Client: An aspartate on a helix of my target, coenzyme PQQ synthesis protein D (PqqD) from Clostridia, pairs with arginines from my nanobody.

The target is: MKLKKEFLCHTTDQEAMLVPTGRAGFAGLVRGNKTLGIILNLLEKETTEAEIIAAMKARFDAPEEVLARDVRTALQNLRDVGALAE

The starting nanobody is: QVQLQESGGGLVQAGGSLRVSCAASGRSIDRYRMAWFRQAPGKEREFLAAMLSDLLTVYGDSVRGRFTISRDYAKNSVDLQLDGLRPEDTAVYYCAARPKSVRSLGEEAFKYWGQGTQVTVSS

The predicted pose of the binder on its target:
């Protein structure tokens, strides 16, 4: 899975933004927090849910179950807006 | 099941701000994806903003950074801050909810609607 090329990604230390381009099938703006931003950066290349969770565990001092839930939620939200290529 | 009631609409001068609120009762807003729409006279209902989760919000193209959706768990409410208001923002503003299991963001997926609150922006 990876981010579709039709979406432009911009991230900072505190938030994330996803901007659809002409063929994305979505006219609007996606905003998210730092957690979403890190996940979007990992989705720049082909990856898996398990690899994303492992990368989040390396960055955050939080229980794996919390990180896995956040990753699953983020991926589902990205599917809902049509931003995820699988 | 969930009942939605909007408040906070009114008359405001161009360039002004309003905060509209959507109070939910009967069920926790945790069970739903909450959204704001608006409808001007003679126009189709327009999507403004939705909270998909605590991680991600979506804004409609017309918002252009002027509106901000937020959640107040203590009040079981979802608010929309309306800044930089213009006469073309004059509309009835609707709160809507759909079950989290529904994937579509289209207006048709929202089963629960408030009665709306009128926002009128004078020139």
């Amino acid at each position: 899975m990876k981010l579709k090329k039709e979406f432009l990604c911009h991230t900072t230390d505190q938030e994330a933004m996803l901007v659809p381009t002409g063929r994305a099938g979505f006219a609007g703006l996606v905003r998210g927090n730092k957690t979403l931003g890190i996940i979007l950066n990992l989705l720049e290349k082909e990856t898996t849910e398990a690899e994303i969770i492992a990368a989040m565990k390396a960055r955050f001092d939080a229980p794996e179950e919390v990180l896995a839930r956040d990753v699953r939620t983020a991926l589902q939200n990205l599917r809902d807006v049509g931003a995820l290529a699988e | 099941q969930v009942q939605l009631q909007e408040s906070g609409g009114g008359l405001v001068q161009a360039g002004g701000s309003l905060r509209v609120s959507c109070a939910a009762s009967g069920r926790s807003i945790d069970r739903y994806r909450m959204a704001w729409f608006r409808q001007a006279p003679g126009k189709e209902r327009e999507f403004l903003a939705a909270m998909l989760s605590d991680l991600l919000t979506v804004y409609g193209d017309s918002v252009r950074g002027r509106f901000t959706i937020s959640r107040d768990y203590a009040k079981n409410s979802v608010d929309l801050q309306l800044d930089g208001l213009r006469p073309e923002d004059t509309a009835v503003y609707y709160c809507a909810a759909r079950p989290k299991s529904v994937r579509s963001l289209g207006e048709e997926a929202f089963k629960y609607w408030g009665q709306g609150t009128q926002v009128t922006v004078s020139s």

Consultant: That is target D80, salt-bridged to binder R33 and R103, numbering sequentially rather than by an antibody scheme. Nearby, CDR2 pairs with a target strand and rests against the helices. All structures and outcomes here come from a predictive model, not measurement, and real binding may differ.

Client: The starting design is our template until something beats it. In CDR2, Y59 shares a backbone hydrogen bond with target L29 and lies against R31. True or false: Y59T favors binding.

Consultant: False; predicted binding is far worse. The backbone bond survives and binder L105 picks up target F26, but the R31 contact disappears. Threonine is probably too short to replace the ring.

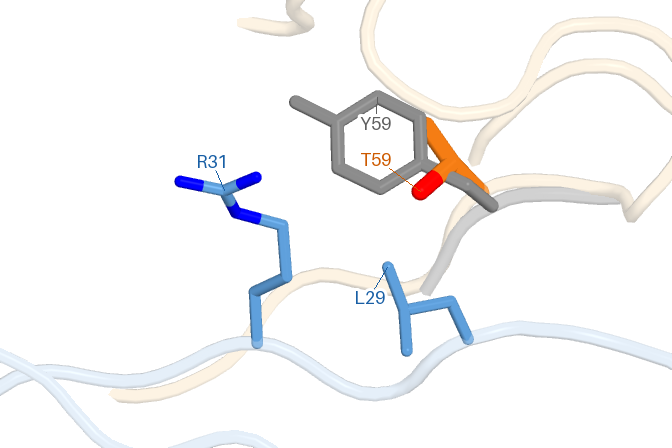
Y59T beside target L29 and R31, with the old side chain gray, the new one orange and target residues blue. In every panel, a dashed line is a polar contact in that particular model; the description keeps to bonds found in a majority of the models.

Client: V58, in CDR2, leans on target F26. Does V58S hurt binding?

Consultant: Yes, badly, in the prediction. The nanobody has no reliable placement, so the reason is an inference: small, polar serine makes a poor partner for phenylalanine.

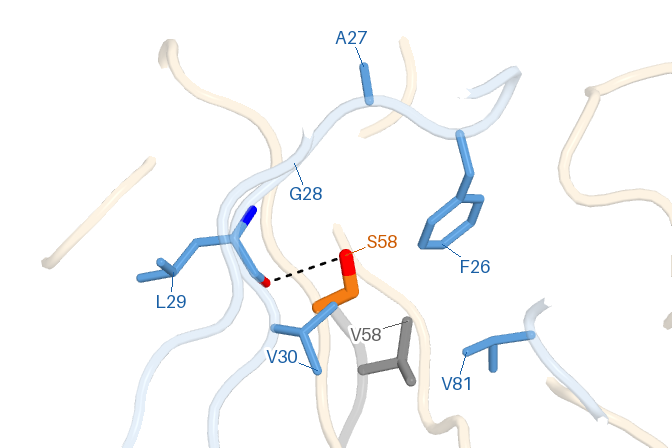
V58S with target F26, L29, V30 and V81.

Client: CDR2's L55 bonds backbone to backbone with target N33 and nestles among T35, D70, T73 and A74. Is L55D a gain or a loss?

Consultant: A large predicted loss, with no dependable pose. Partly burying a negative charge beside target D70 is probably costly.

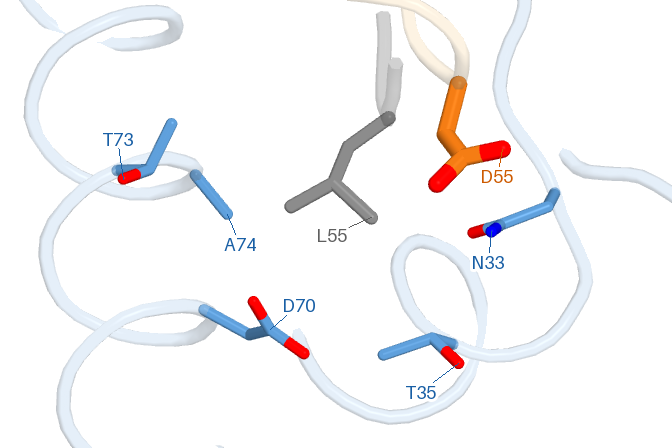
L55D among target N33, T35, D70, T73 and A74.

Client: L52, also in CDR2, rests on target N77. Is L52S better, worse or a tie?

Consultant: Far worse, as modelled. The complex becomes uncertain, perhaps because serine cannot cover the helix as leucine does.

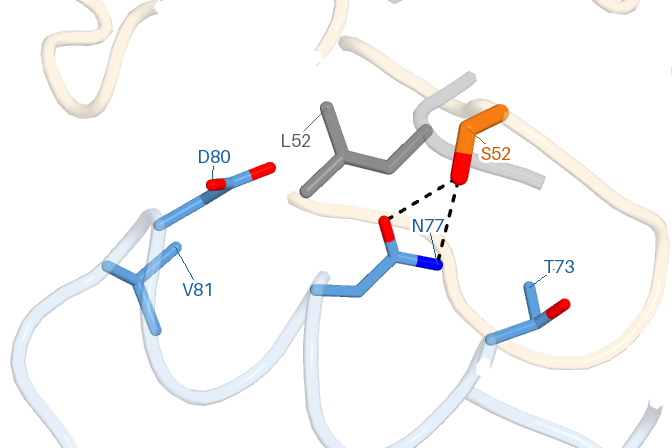
L52S with target T73, N77, D80 and V81.

Client: True or false: pairing L52N, at the target N77 contact, with Y59F, at the L29 and R31 contacts, favors binding.

Consultant: False; expected binding falls sharply, and no clear pose emerges. I suspect the lost leucine, since phenylalanine keeps the ring, but this design cannot separate the substitutions.

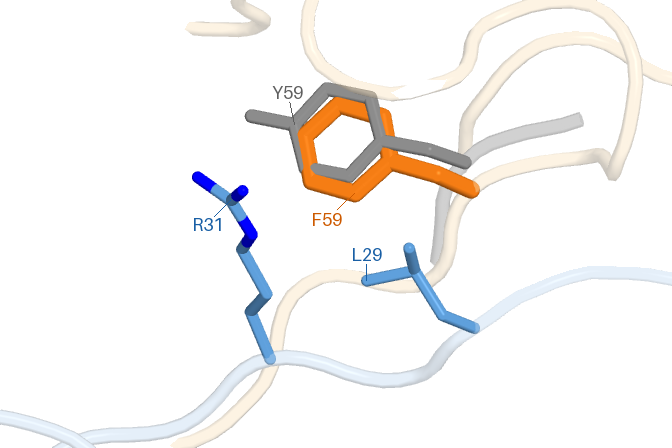
Y59F beside target L29 and R31.

Client: In CDR2, S53 hydrogen-bonds to target N77, while V58 meets target F26. Does S53G with V58A hurt?

Consultant: Yes, predicted binding is much weaker, and the placement is unreliable. Losing the hydroxyl, shrinking the hydrophobic contact or loosening the backbone could each contribute.

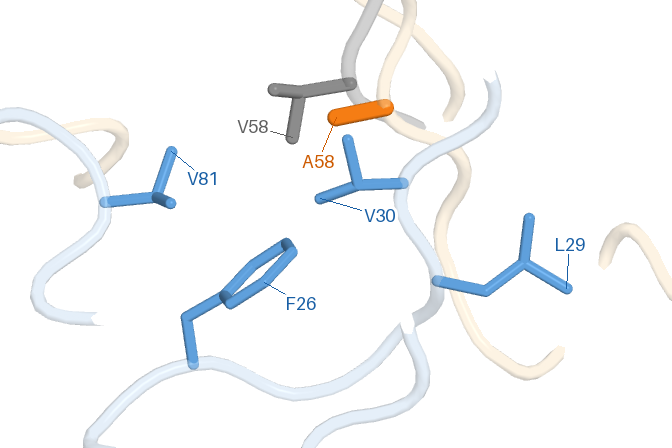
V58A with target F26, L29, V30 and V81.

Client: Back to L55, bonded to target N33 and surrounded by T35, D70, T73 and A74. Is L55M a gain or a loss?

Consultant: A predicted gain. Methionine keeps those contacts and also presses against N33, probably because its longer, flexible chain fits the hollow while staying nonpolar. This design becomes the template.

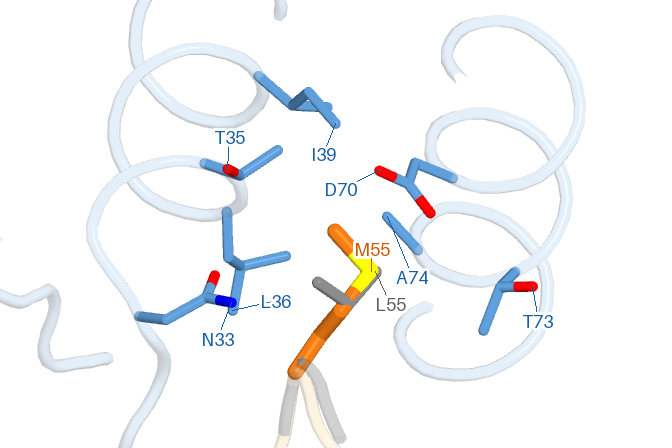
L55M among target N33, T35, D70, T73 and A74.

Client: CDR1's R33 salt-bridges target D80, and CDR3's K100 has no stable contact. How would you tag R33Y with K100P: better, worse or tie?

Consultant: Better, by prediction. Y33 hydrogen-bonds to target N77 and D80 and lies against D80, which P100 only grazes. Binder L56 also reaches target L78. Tyrosine may bridge the helix residues while proline stiffens CDR3, but neither earns separate credit. Both join the template.

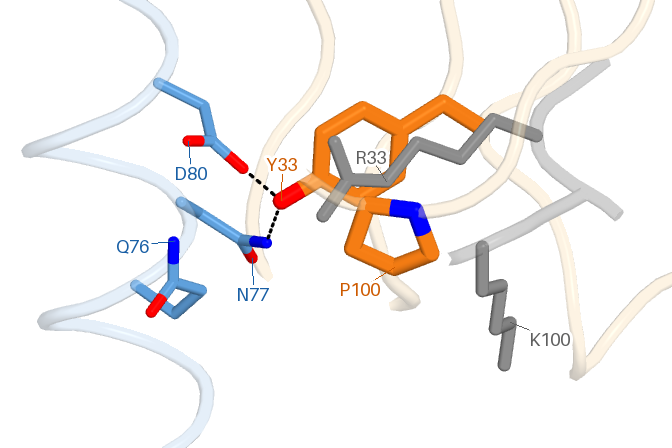
R33Y and K100P with target Q76, N77 and D80.

Client: In this template, CDR3's R103 only brushes target D80. True or false: R103H favors binding.

Consultant: False; computed binding is about the same. Histidine rests on target R79 and hydrogen-bonds to its backbone, apparently for no net benefit. R103 stays.

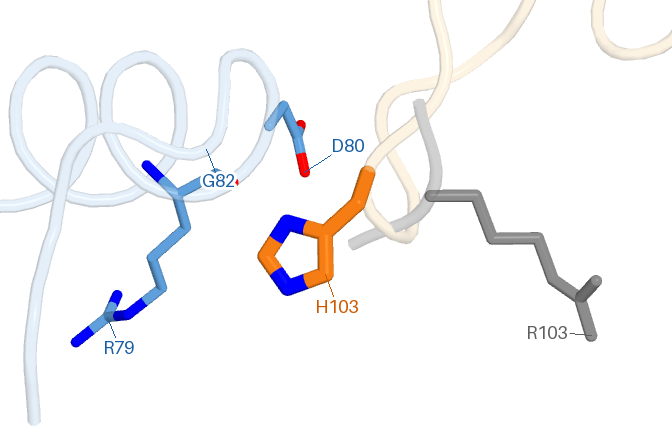
R103H near target R79, D80 and G82.

Client: L105, in CDR3, skims target D80 and V81. Does L105R hurt?

Consultant: No, predicted binding is essentially unchanged. Arginine hydrogen-bonds to the backbone of target R79 and D80, which may merely repay the cost of shedding water. L105 stays.

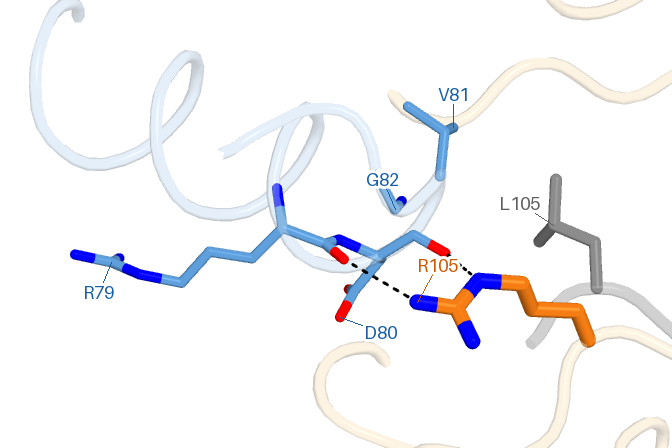
L105R near target R79, D80, V81 and G82.

Client: Y59 still holds target L29 by the backbone and lies against R31. Is Y59P a gain or a loss?

Consultant: A modelled loss. Proline touches both residues but lacks an amide hydrogen, and the backbone bond goes. Binder L105 gains target F26, while binder L56 and D61 lose target L78 and A27 respectively, suggesting a disturbed strand pairing.

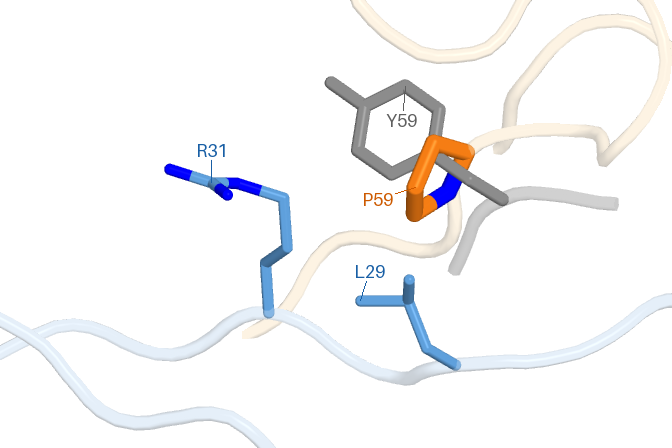
Y59P beside target L29 and R31.

Client: CDR3's R98 hardly reaches target D80. Better, worse or tie for R98V?

Consultant: Better, as predicted, so it enters the template. Valine makes no lasting target contact, but binder V102 now settles against D80. The benefit is probably indirect, through the shape of CDR3.

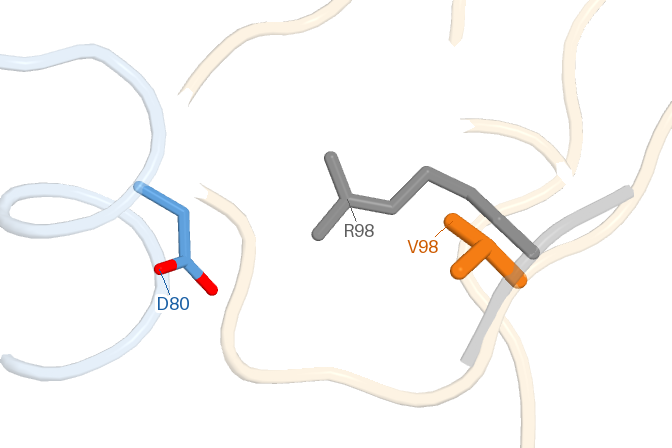
R98V with target D80.

Client: V58 still leans on target F26. True or false: V58E favors binding.

Consultant: False; it is expected to disfavor binding strongly, leaving no trustworthy pose. Like serine, glutamate probably suits this hydrophobic patch poorly.

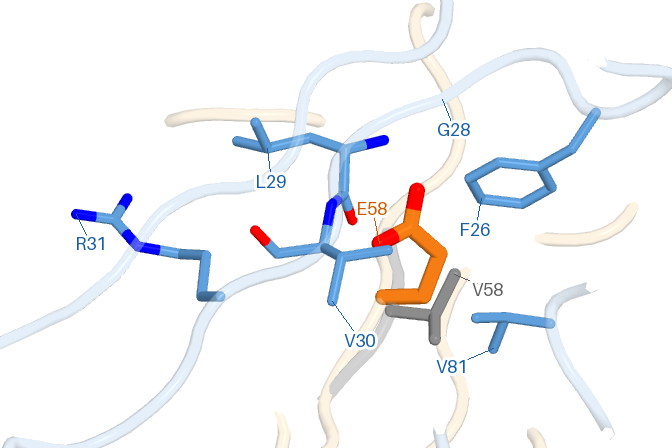
V58E laid onto the template's pose, near target F26, V30, R31 and V81.

Client: CDR3's S101 hydrogen-bonds through its backbone to target D80. Does S101R hurt?

Consultant: No, modelled binding hardly moves. The bond persists, and arginine adds no salt bridge, so its charge seems to go unused. S101 stays.

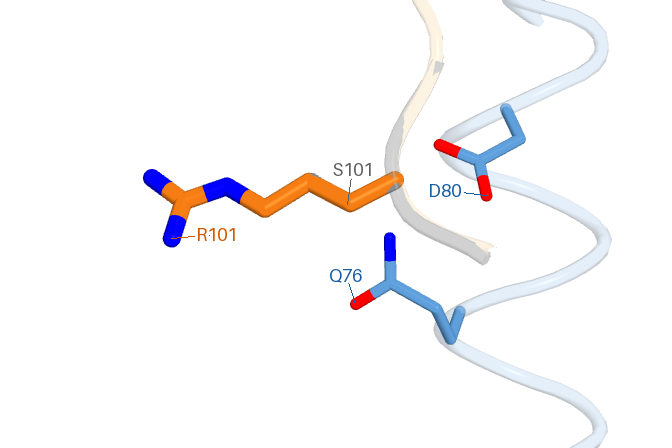
S101R near target Q76 and D80.

Client: L52 still rests on target N77. In the current template, is L52S a gain or a loss?

Consultant: Again a large predicted loss, without a settled pose. The improvements elsewhere apparently cannot replace this leucine's packing.

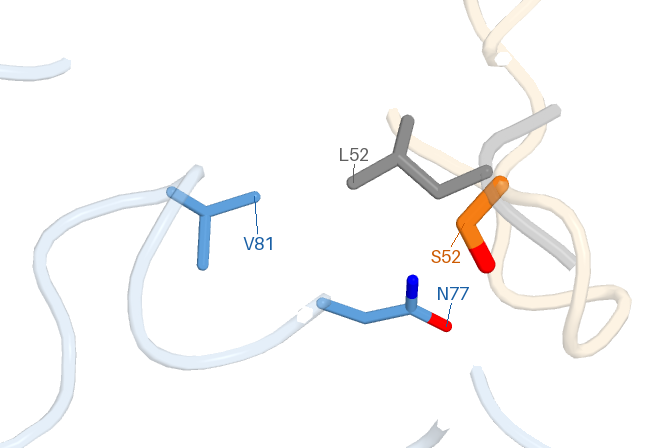
L52S laid onto the template's pose, beside target N77 and V81.

Client: Return to S101 and its backbone bond to target D80. Better, worse or tie for S101A?

Consultant: A predicted tie, so the template stands. Alanine only grazes target Q76 and D80, which suggests that the lost bond contributes little.

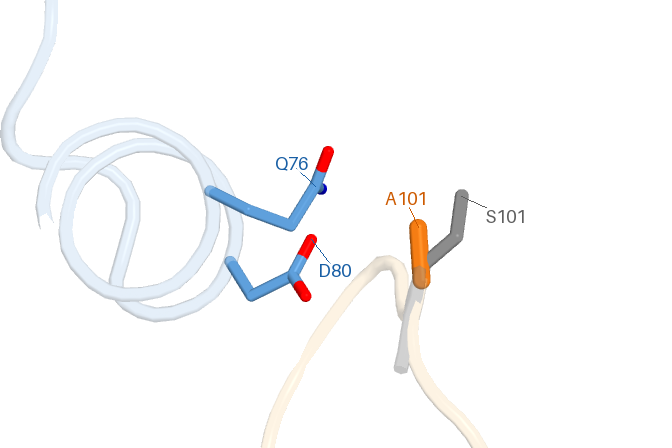
S101A near target Q76 and D80.

Client: S104, in CDR3, lightly touches target D80. True or false: S104Y favors binding.

Consultant: False; predicted binding is worse. Tyrosine still only brushes D80, binder V102 loses its backbone bond and packing there, and binder R103 approaches the like-charged target K4. The bulky ring probably displaces the loop.

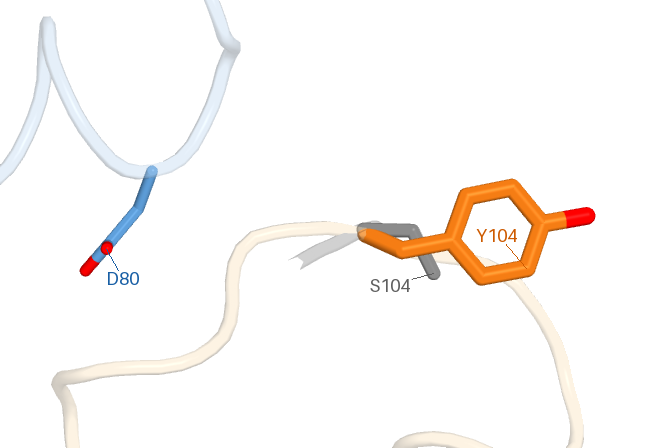
S104Y with target D80.

Client: Which design comes out best overall?

Consultant: The one carrying R33Y, L55M, R98V and K100P, whose predicted binding is far better than the starting design's.

Its sequence is: QVQLQESGGGLVQAGGSLRVSCAASGRSIDRYYMAWFRQAPGKEREFLAAMLSDMLTVYGDSVRGRFTISRDYAKNSVDLQLDGLRPEDTAVYYCAAVPPSVRSLGEEAFKYWGQGTQVTVSS

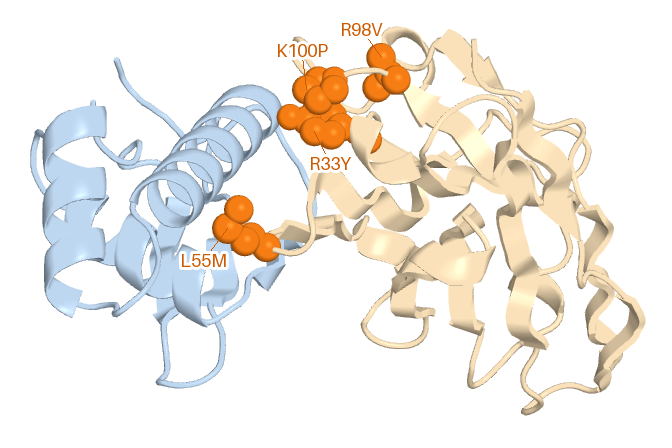
The final complex, with the target pale blue, the binder pale orange and the side chains that differ from the start as orange spheres.

Client: What does this target want from a binder?

Consultant: The predictions favor an interface carried by CDR2, with binder M55, T57 and Y59 bonding backbone to backbone with target N33, R31 and L29. They favor nonpolar side chains around that pairing: leucine at 52 against target N77, methionine at 55 between the helices, and valine at 58 against target F26, plus tyrosine at 59 along target R31. Binder S53 and L56 also contact the target, though no design isolates their roles.

Around target D80, they favor a close fit over added positive charge: binder Y33 together with P100, and valine at 98, with V102 lying against the aspartate. Binder positions 101, 103 and 105 tolerate the substitutions tried but gain nothing. The predictions argue against small polar residues at 52 or 58, acidic ones at 55 or 58, threonine or proline at 59, and a bulky ring at 104.